Q: The target is an HNH endonuclease.

Target sequence: MGRRFTGFPPEVKELIWTRAQGRCERCGEYASDATAHHRRPRALGGSRREDTNLPSNAGWLCGACHRHVESYRTQAFAEGWLVRQTQSPIQIPVLYRGNWVLLDDDGNTYRIPNPVEATQ

Starting minibinder: MEALKREVAEVIERLARSPFRPNARIVRNMFKFGFSLVEEEGFSAERAGEEVRRQIREFVPDRELLERVFAEVRAILLRAERLRAAR

Computed backbone of the complex, before any changes:
């Protein structure tokens, strides 16, 4: 009860679920245990950053992908499913069902070319 | 299956004229998700409807709207199940 005090508000959860079309946003699979994940984690006691609970900082992830992101943090940062505290999630590409996208705060995805590693 | 798409569109239009005026995008995705559960995951219409309801209730605070949309979703999923079984 007291441990889960604040999270994404209902209107944001609605946008995230709609964006996800009811399936995991990392792997694409249906899973009954899917929930909202914060790409840039909240500090204990919460955060006053305006984008903490916005759609760009959210992923609808199945339990398996939640555990994967938490277990393999280096890979998760490379994939954009973890975002560093110094970064803004809206600017960080994420590997979305095999495609690189940017997530906005209106519930949209924007497909982009493979990120920077191979660019000039 | 075109007849079911027509029924979904009619439900969405009817709900948009109601006092609740639900977000048409989420209603459409409730149907799309429900259809995928029946067609791709092998759910019965009953089970698919309950799963749609369960996922939505976490972020739809208006319980009356939830139940009204759920009734429409369940009815259409039952028809989709019957059509699938007839193939």

All structures and outcomes here are computed predictions, not laboratory measurements.

What does I26V/N29Q do to the binder?

A: It is predicted to strengthen binding. Both positions lie in binder helix 2. N29 only grazes the target's W17, T18 and Q21, whereas Q29, one methylene longer, rests against them. The smaller V26 keeps target E14 but gives up W17, which binder I56 also stops touching. Glutamine's reach may outweigh those losses, though neither replacement is tested alone. This mutant becomes the baseline.

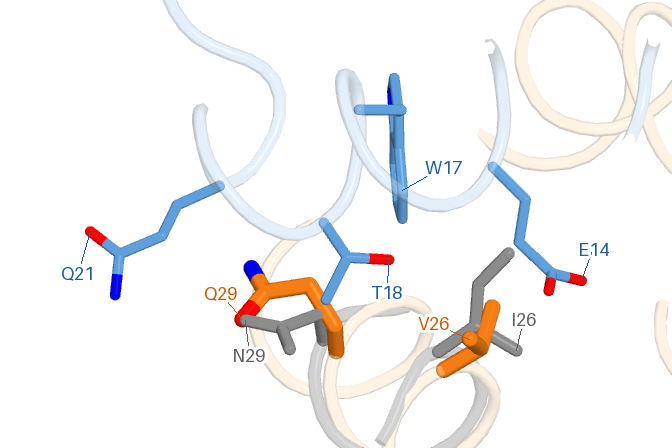
Binder replacements I26V/N29Q, with old side chains in gray, new ones in orange, and target E14, W17, T18 and Q21 in blue. Throughout, dashed lines are the polar contacts of just the one model drawn; the description keeps to bonds found in a majority of the models.

Q: How does F33L/F59R compare with that baseline?

A: Predicted affinity is far lower. In the baseline, binder F33 in helix 2 lies against target W17, G22 and Y30, while F59, in a binder loop, covers target P10, K13, E14 and W17. The mutant cannot be placed reliably, so its contacts are unknown. Removing both aromatic rings, and adding a charge near K13, plausibly spoils the fit around W17.

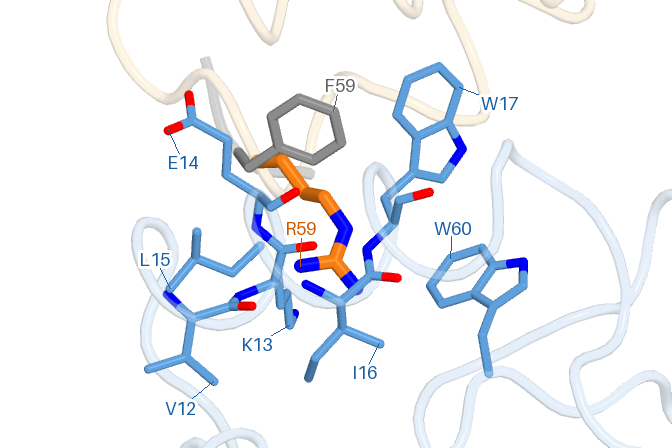
Binder F59R, overlaid on the baseline pose, with target residues including K13, E14, W17 and W60.

Q: And F33V/Q55L?

A: This pair is predicted to be very harmful. Binder Q55, in helix 3, hydrogen-bonds to target W17, which a leucine side chain cannot do, and valine offers much less surface than the F33 ring. No dependable binding arrangement emerges, and either loss could be responsible.

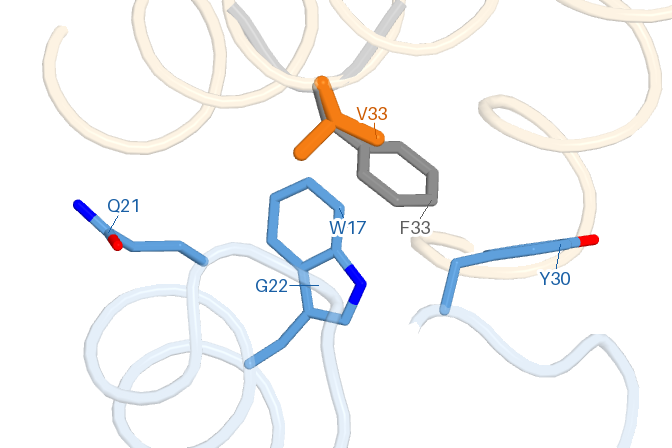
Binder F33V, superimposed on the baseline pose, beside target W17, Q21, G22 and Y30.

Q: What happens with L37I/F59Y?

A: It is predicted to weaken binding greatly, leaving the binder's placement uncertain. Binder L37 in helix 2 leans on target Y30, and isoleucine moves its branch closer to the backbone. Tyrosine adds a hydroxyl to the ring at binder position 59. Both changes are chemically modest, which suggests that at least one site is particular about shape or polarity.

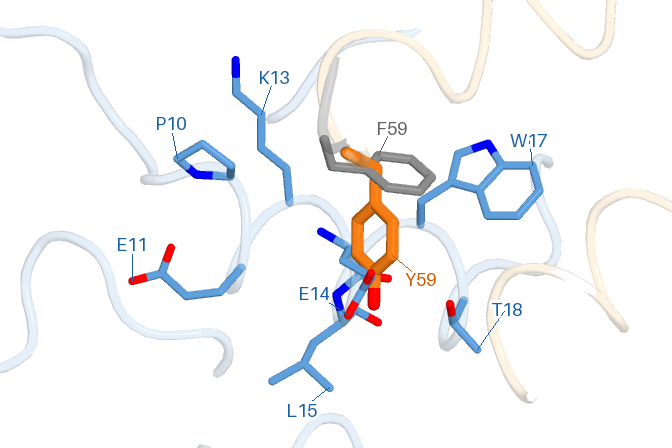
Binder F59Y, laid over the baseline pose, among target residues including P10, K13, E14 and W17.

Q: What about E40R/E51A?

A: The mutant is predicted to be strongly deleterious. Binder E40 in helix 2 forms a salt bridge with target R23, and binder E51 in helix 3 both hydrogen-bonds to and lies against target Y30. There is no trustworthy complex to inspect, but arginine would set like charges together, and alanine could not make the hydrogen bond.

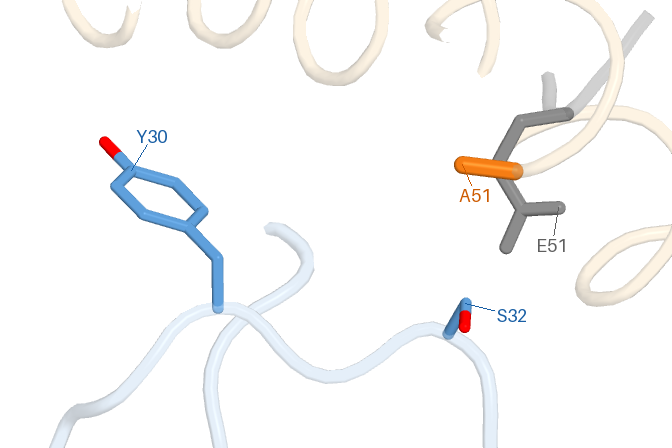
Binder E51A with target Y30 and S32.

Q: How does F33Y/Q55E fare?

A: Its predicted affinity falls sharply, and its position on the target is unresolved. The added hydroxyl may fit poorly where binder F33 meets target W17, G22 and Y30. Glutamate preserves the shape of binder Q55 but brings a charge beside W17, which could be costly if shielded from water.

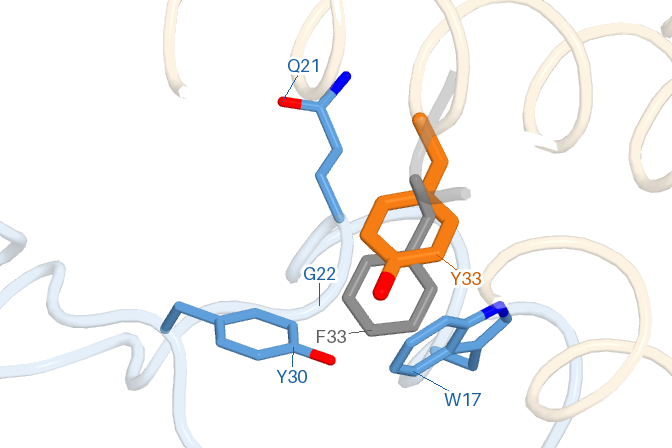
Binder F33Y near target W17, Q21, G22 and Y30.

Q: What is the effect of Q29R/Q55V?

A: Binding is predicted to be much weaker, with no convincing docked structure. Arginine is longer than binder Q29 and charged, so it may not settle against target W17, T18 and Q21. Valine at binder position 55 is short and cannot hydrogen-bond to W17. The two effects cannot be separated here.

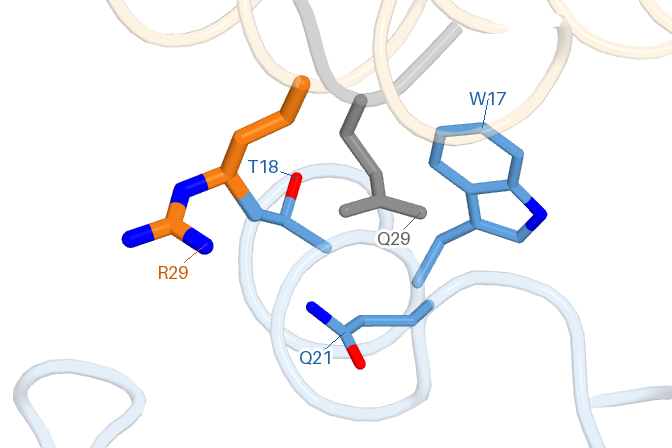
Binder Q29R alongside target W17, T18 and Q21.

Q: And S36T/F59V?

A: It is predicted to be highly deleterious. Binder S36 in helix 2 hydrogen-bonds to target R23, whereas T36 hardly reaches it. V59 keeps target E14 and W17 and picks up F5, but loses P10 and K13. Binder E41 also leaves target Y30, and the salt bridge from binder E58 to target K13 disappears. A new hydrogen bond from binder N23 to target E14, and packing of binder Q55 and I56 against W17, apparently do not compensate.

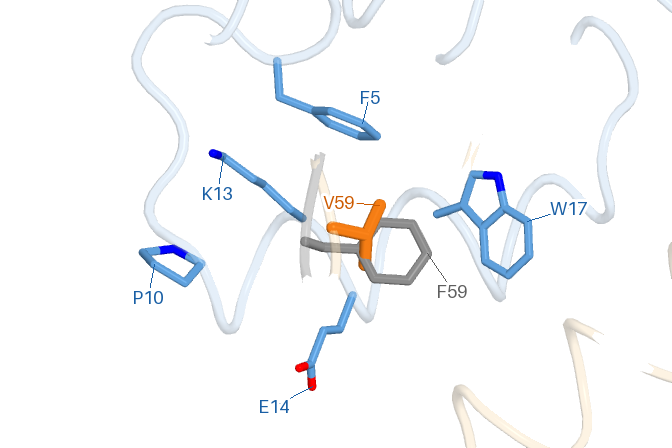
Binder F59V with target F5, P10, K13, E14 and W17.

Q: What does E41N/F59L do?

A: It lowers predicted affinity by a wide margin. Binder E41 in helix 2 forms a salt bridge with target R23; N41 stays against target Y30 but offers R23 only an uncharged hydrogen bond. L59 retains target K13 and W17 while losing P10 and E14, and binder E58 loses its bridge to K13. Binder R25 gains a hydrogen bond to the target's G107 backbone and binder I56 meets W17, but the lost charge pairs and ring coverage probably matter more.

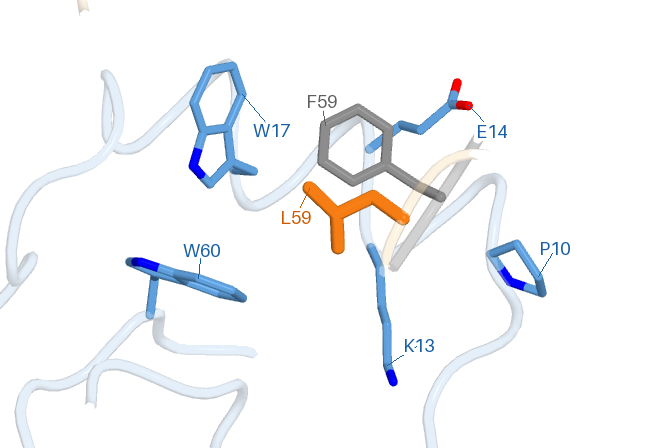
Binder F59L beside target P10, K13, E14, W17 and W60.

Q: How about Q55E/E58Q?

A: This is predicted to weaken binding severely, and the complex is too uncertain to read. The replacements move a negative charge along binder helix 3, away from the salt bridge with target K13 and onto the hydrogen-bond partner of target W17. Q55E also appears in the unfavorable F33Y/Q55E mutant, making it a suspect without isolating it.

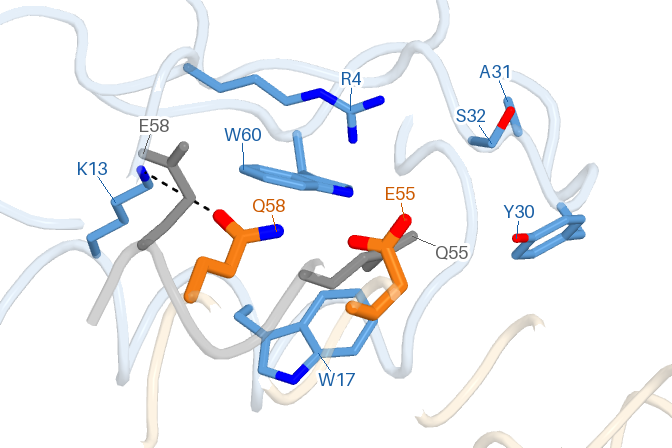
Binder Q55E/E58Q among target residues including K13, W17, Y30 and W60.

Q: What comes of E51L/F59Q?

A: The combination is predicted to be very harmful, with no reliable pose. Leucine cannot reproduce the hydrogen bond from binder E51 to target Y30. Glutamine puts a flexible, polar group where binder F59 presents a flat, nonpolar face to target P10, K13, E14 and W17. Either could undermine the interface.

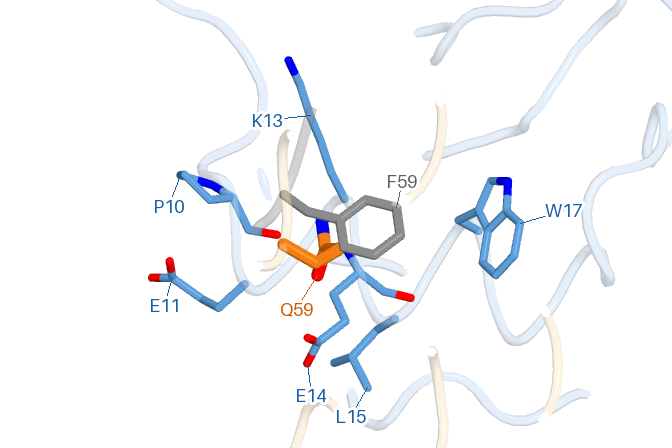
Binder F59Q, overlaid on the baseline pose, near target residues including P10, K13, E14 and W17.

Q: And V26Y/Q29D?

A: Predicted affinity drops steeply, and the binder finds no well-defined seat. Tyrosine may crowd the spot where binder V26 touches target E14. Aspartate is shorter than binder Q29 and negatively charged, so it probably makes a poor partner for target W17, T18 and Q21.

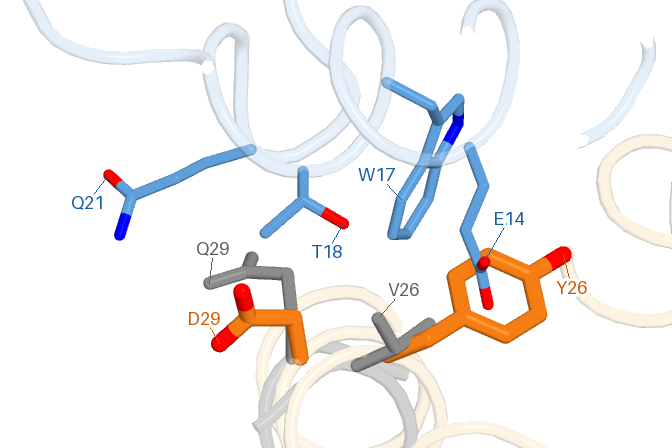
Binder V26Y/Q29D with target E14, W17, T18 and Q21.

Q: What happens with E58Q/V69I?

A: This mutant is predicted to be beneficial. Binder position 58 trades its salt bridge with target K13 for contact with target W60, whose ring may suit a neutral amide. Position 69, in binder helix 4, has no persistent target contact before or after, so any contribution is probably indirect. Binder R54 now nestles against target S32 and binder I56 against target W17, while binder Q55 loses its hydrogen bond to W17.

Neither replacement can take sole credit, but the result points further toward Q55E as the problem in Q55E/E58Q. Both E58Q and V69I join I26V/N29Q in the baseline.

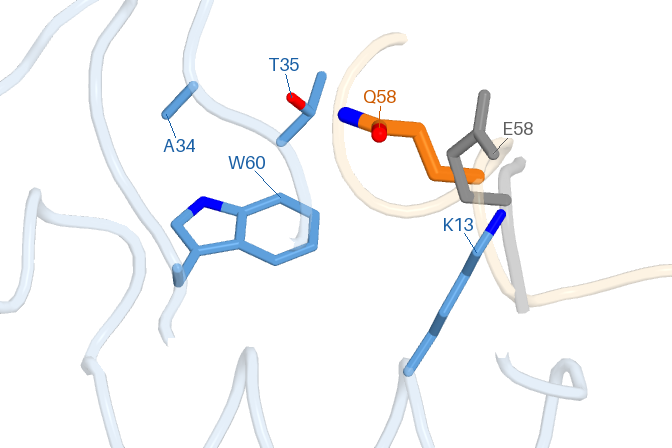
Binder E58Q near target K13, A34, T35 and W60.

Q: How does I12V/L66R compare with the updated baseline?

A: It is predicted to be roughly neutral. Binder positions 12 in helix 1 and 66 in helix 4 make no lasting target contact with either side chain, which may explain the tolerance. Binder I56 slips away from target W17 at no evident cost. The baseline is unchanged.

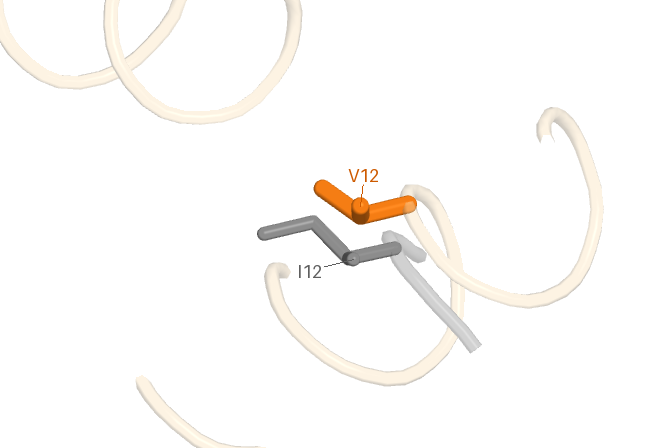
Binder I12V, with no target residue close enough to draw.

Q: And F35L/L66R?

A: That pairing is predicted to weaken binding greatly, although neither position steadily touches the target before or after. Since L66R is tolerated alongside I12V, F35L in helix 2 is the likelier cause, perhaps through the binder's own packing. Binder R54, I56 and Q58 lose their packing against target S32, W17 and W60, respectively, while binder Q55 regains its hydrogen bond to W17.

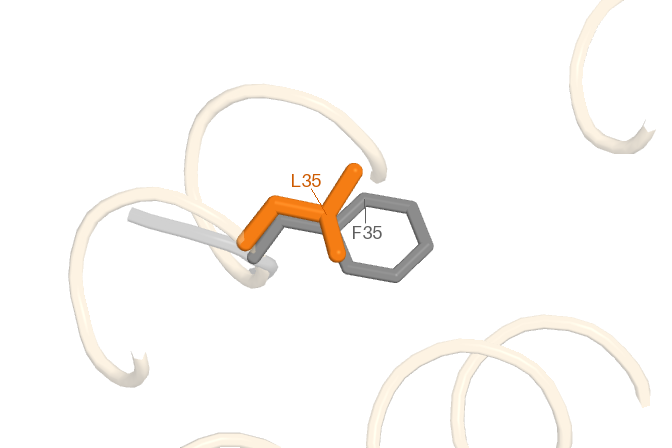
Binder F35L, with no target residue near enough to show.

Q: What about E41N/F59A?

A: Predicted affinity is much lower, and no credible complex forms. Asparagine removes the charge that binder E41 pairs with target R23, while alanine leaves only a methyl group in place of the F59 side chain. As with E41N/F59L, both polar and nonpolar contacts probably suffer.

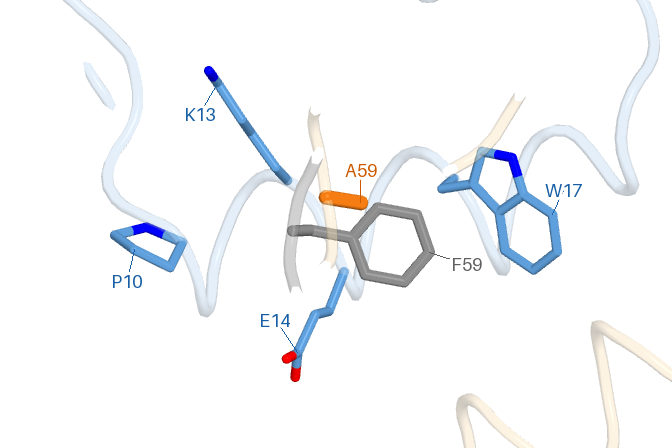
Binder F59A with target P10, K13, E14 and W17.

Q: How does S36Q/F59W fare?

A: It is predicted to be harmful, though less so than the other mutants that replace F59. Binder Q36 only brushes target Q21 and R23, losing serine's hydrogen bond to R23. W59 still covers target P10, K13, E14 and W17, which may limit the damage. The cost could come from the missing bond, the bulkier ring or both, and the baseline stands.

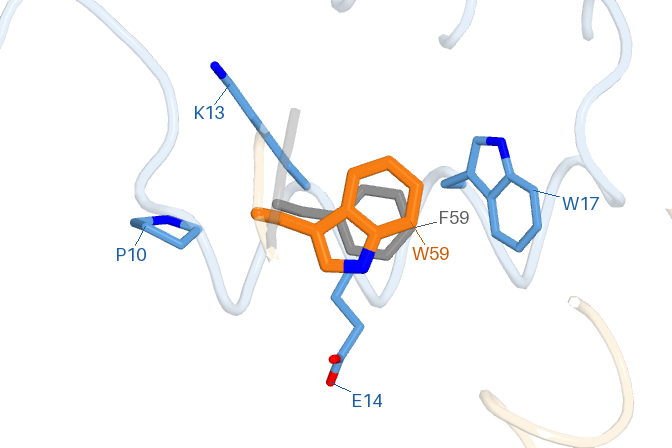
Binder F59W against target P10, K13, E14 and W17.

Q: Which design is best overall?

A: The one carrying I26V/N29Q/E58Q/V69I. Its predicted affinity is far higher than the starting design's, and its interface is modelled with confidence.

Final sequence: MEALKREVAEVIERLARSPFRPNARVVRQMFKFGFSLVEEEGFSAERAGEEVRRQIRQFVPDRELLERIFAEVRAILLRAERLRAAR

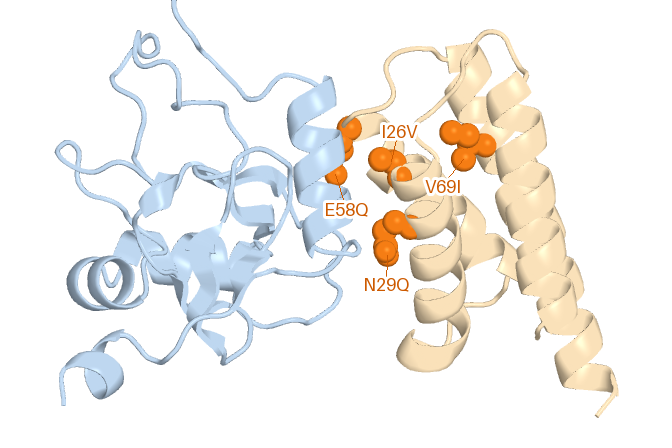
The whole final complex, with the target in pale blue, the binder in pale orange and side chains that differ from the start as orange spheres.

Q: What does this target want from a binder?

A: The predictions favor a close, largely nonpolar fit around target W17 and Y30. Binder F33 spans both, with M30, I56 and F59 around W17, and L37 and F43 beside Y30. Phenylalanine is the safest choice at binder positions 33 and 59: every mutant replacing either does worse, although each also carries a second replacement.

Around that center, they favor acidic binder E40 and E41 and the small hydroxyl side chain of S36 facing target R23, with binder E51 hydrogen-bonding to target Y30. Binder R25 and R54 reach the target backbone at G107 and S32. Neutral glutamines suit binder position 29, against target W17, T18 and Q21, and position 58, against target W60, in company with binder V26 and I69.

The predictions argue against removing the negative charges facing target R23, or introducing charge near target W17 at binder positions 29, 55 or 59. Binder Q55 is best kept even though its hydrogen bond appears dispensable, and so is binder F35, which may support the interface from within the fold.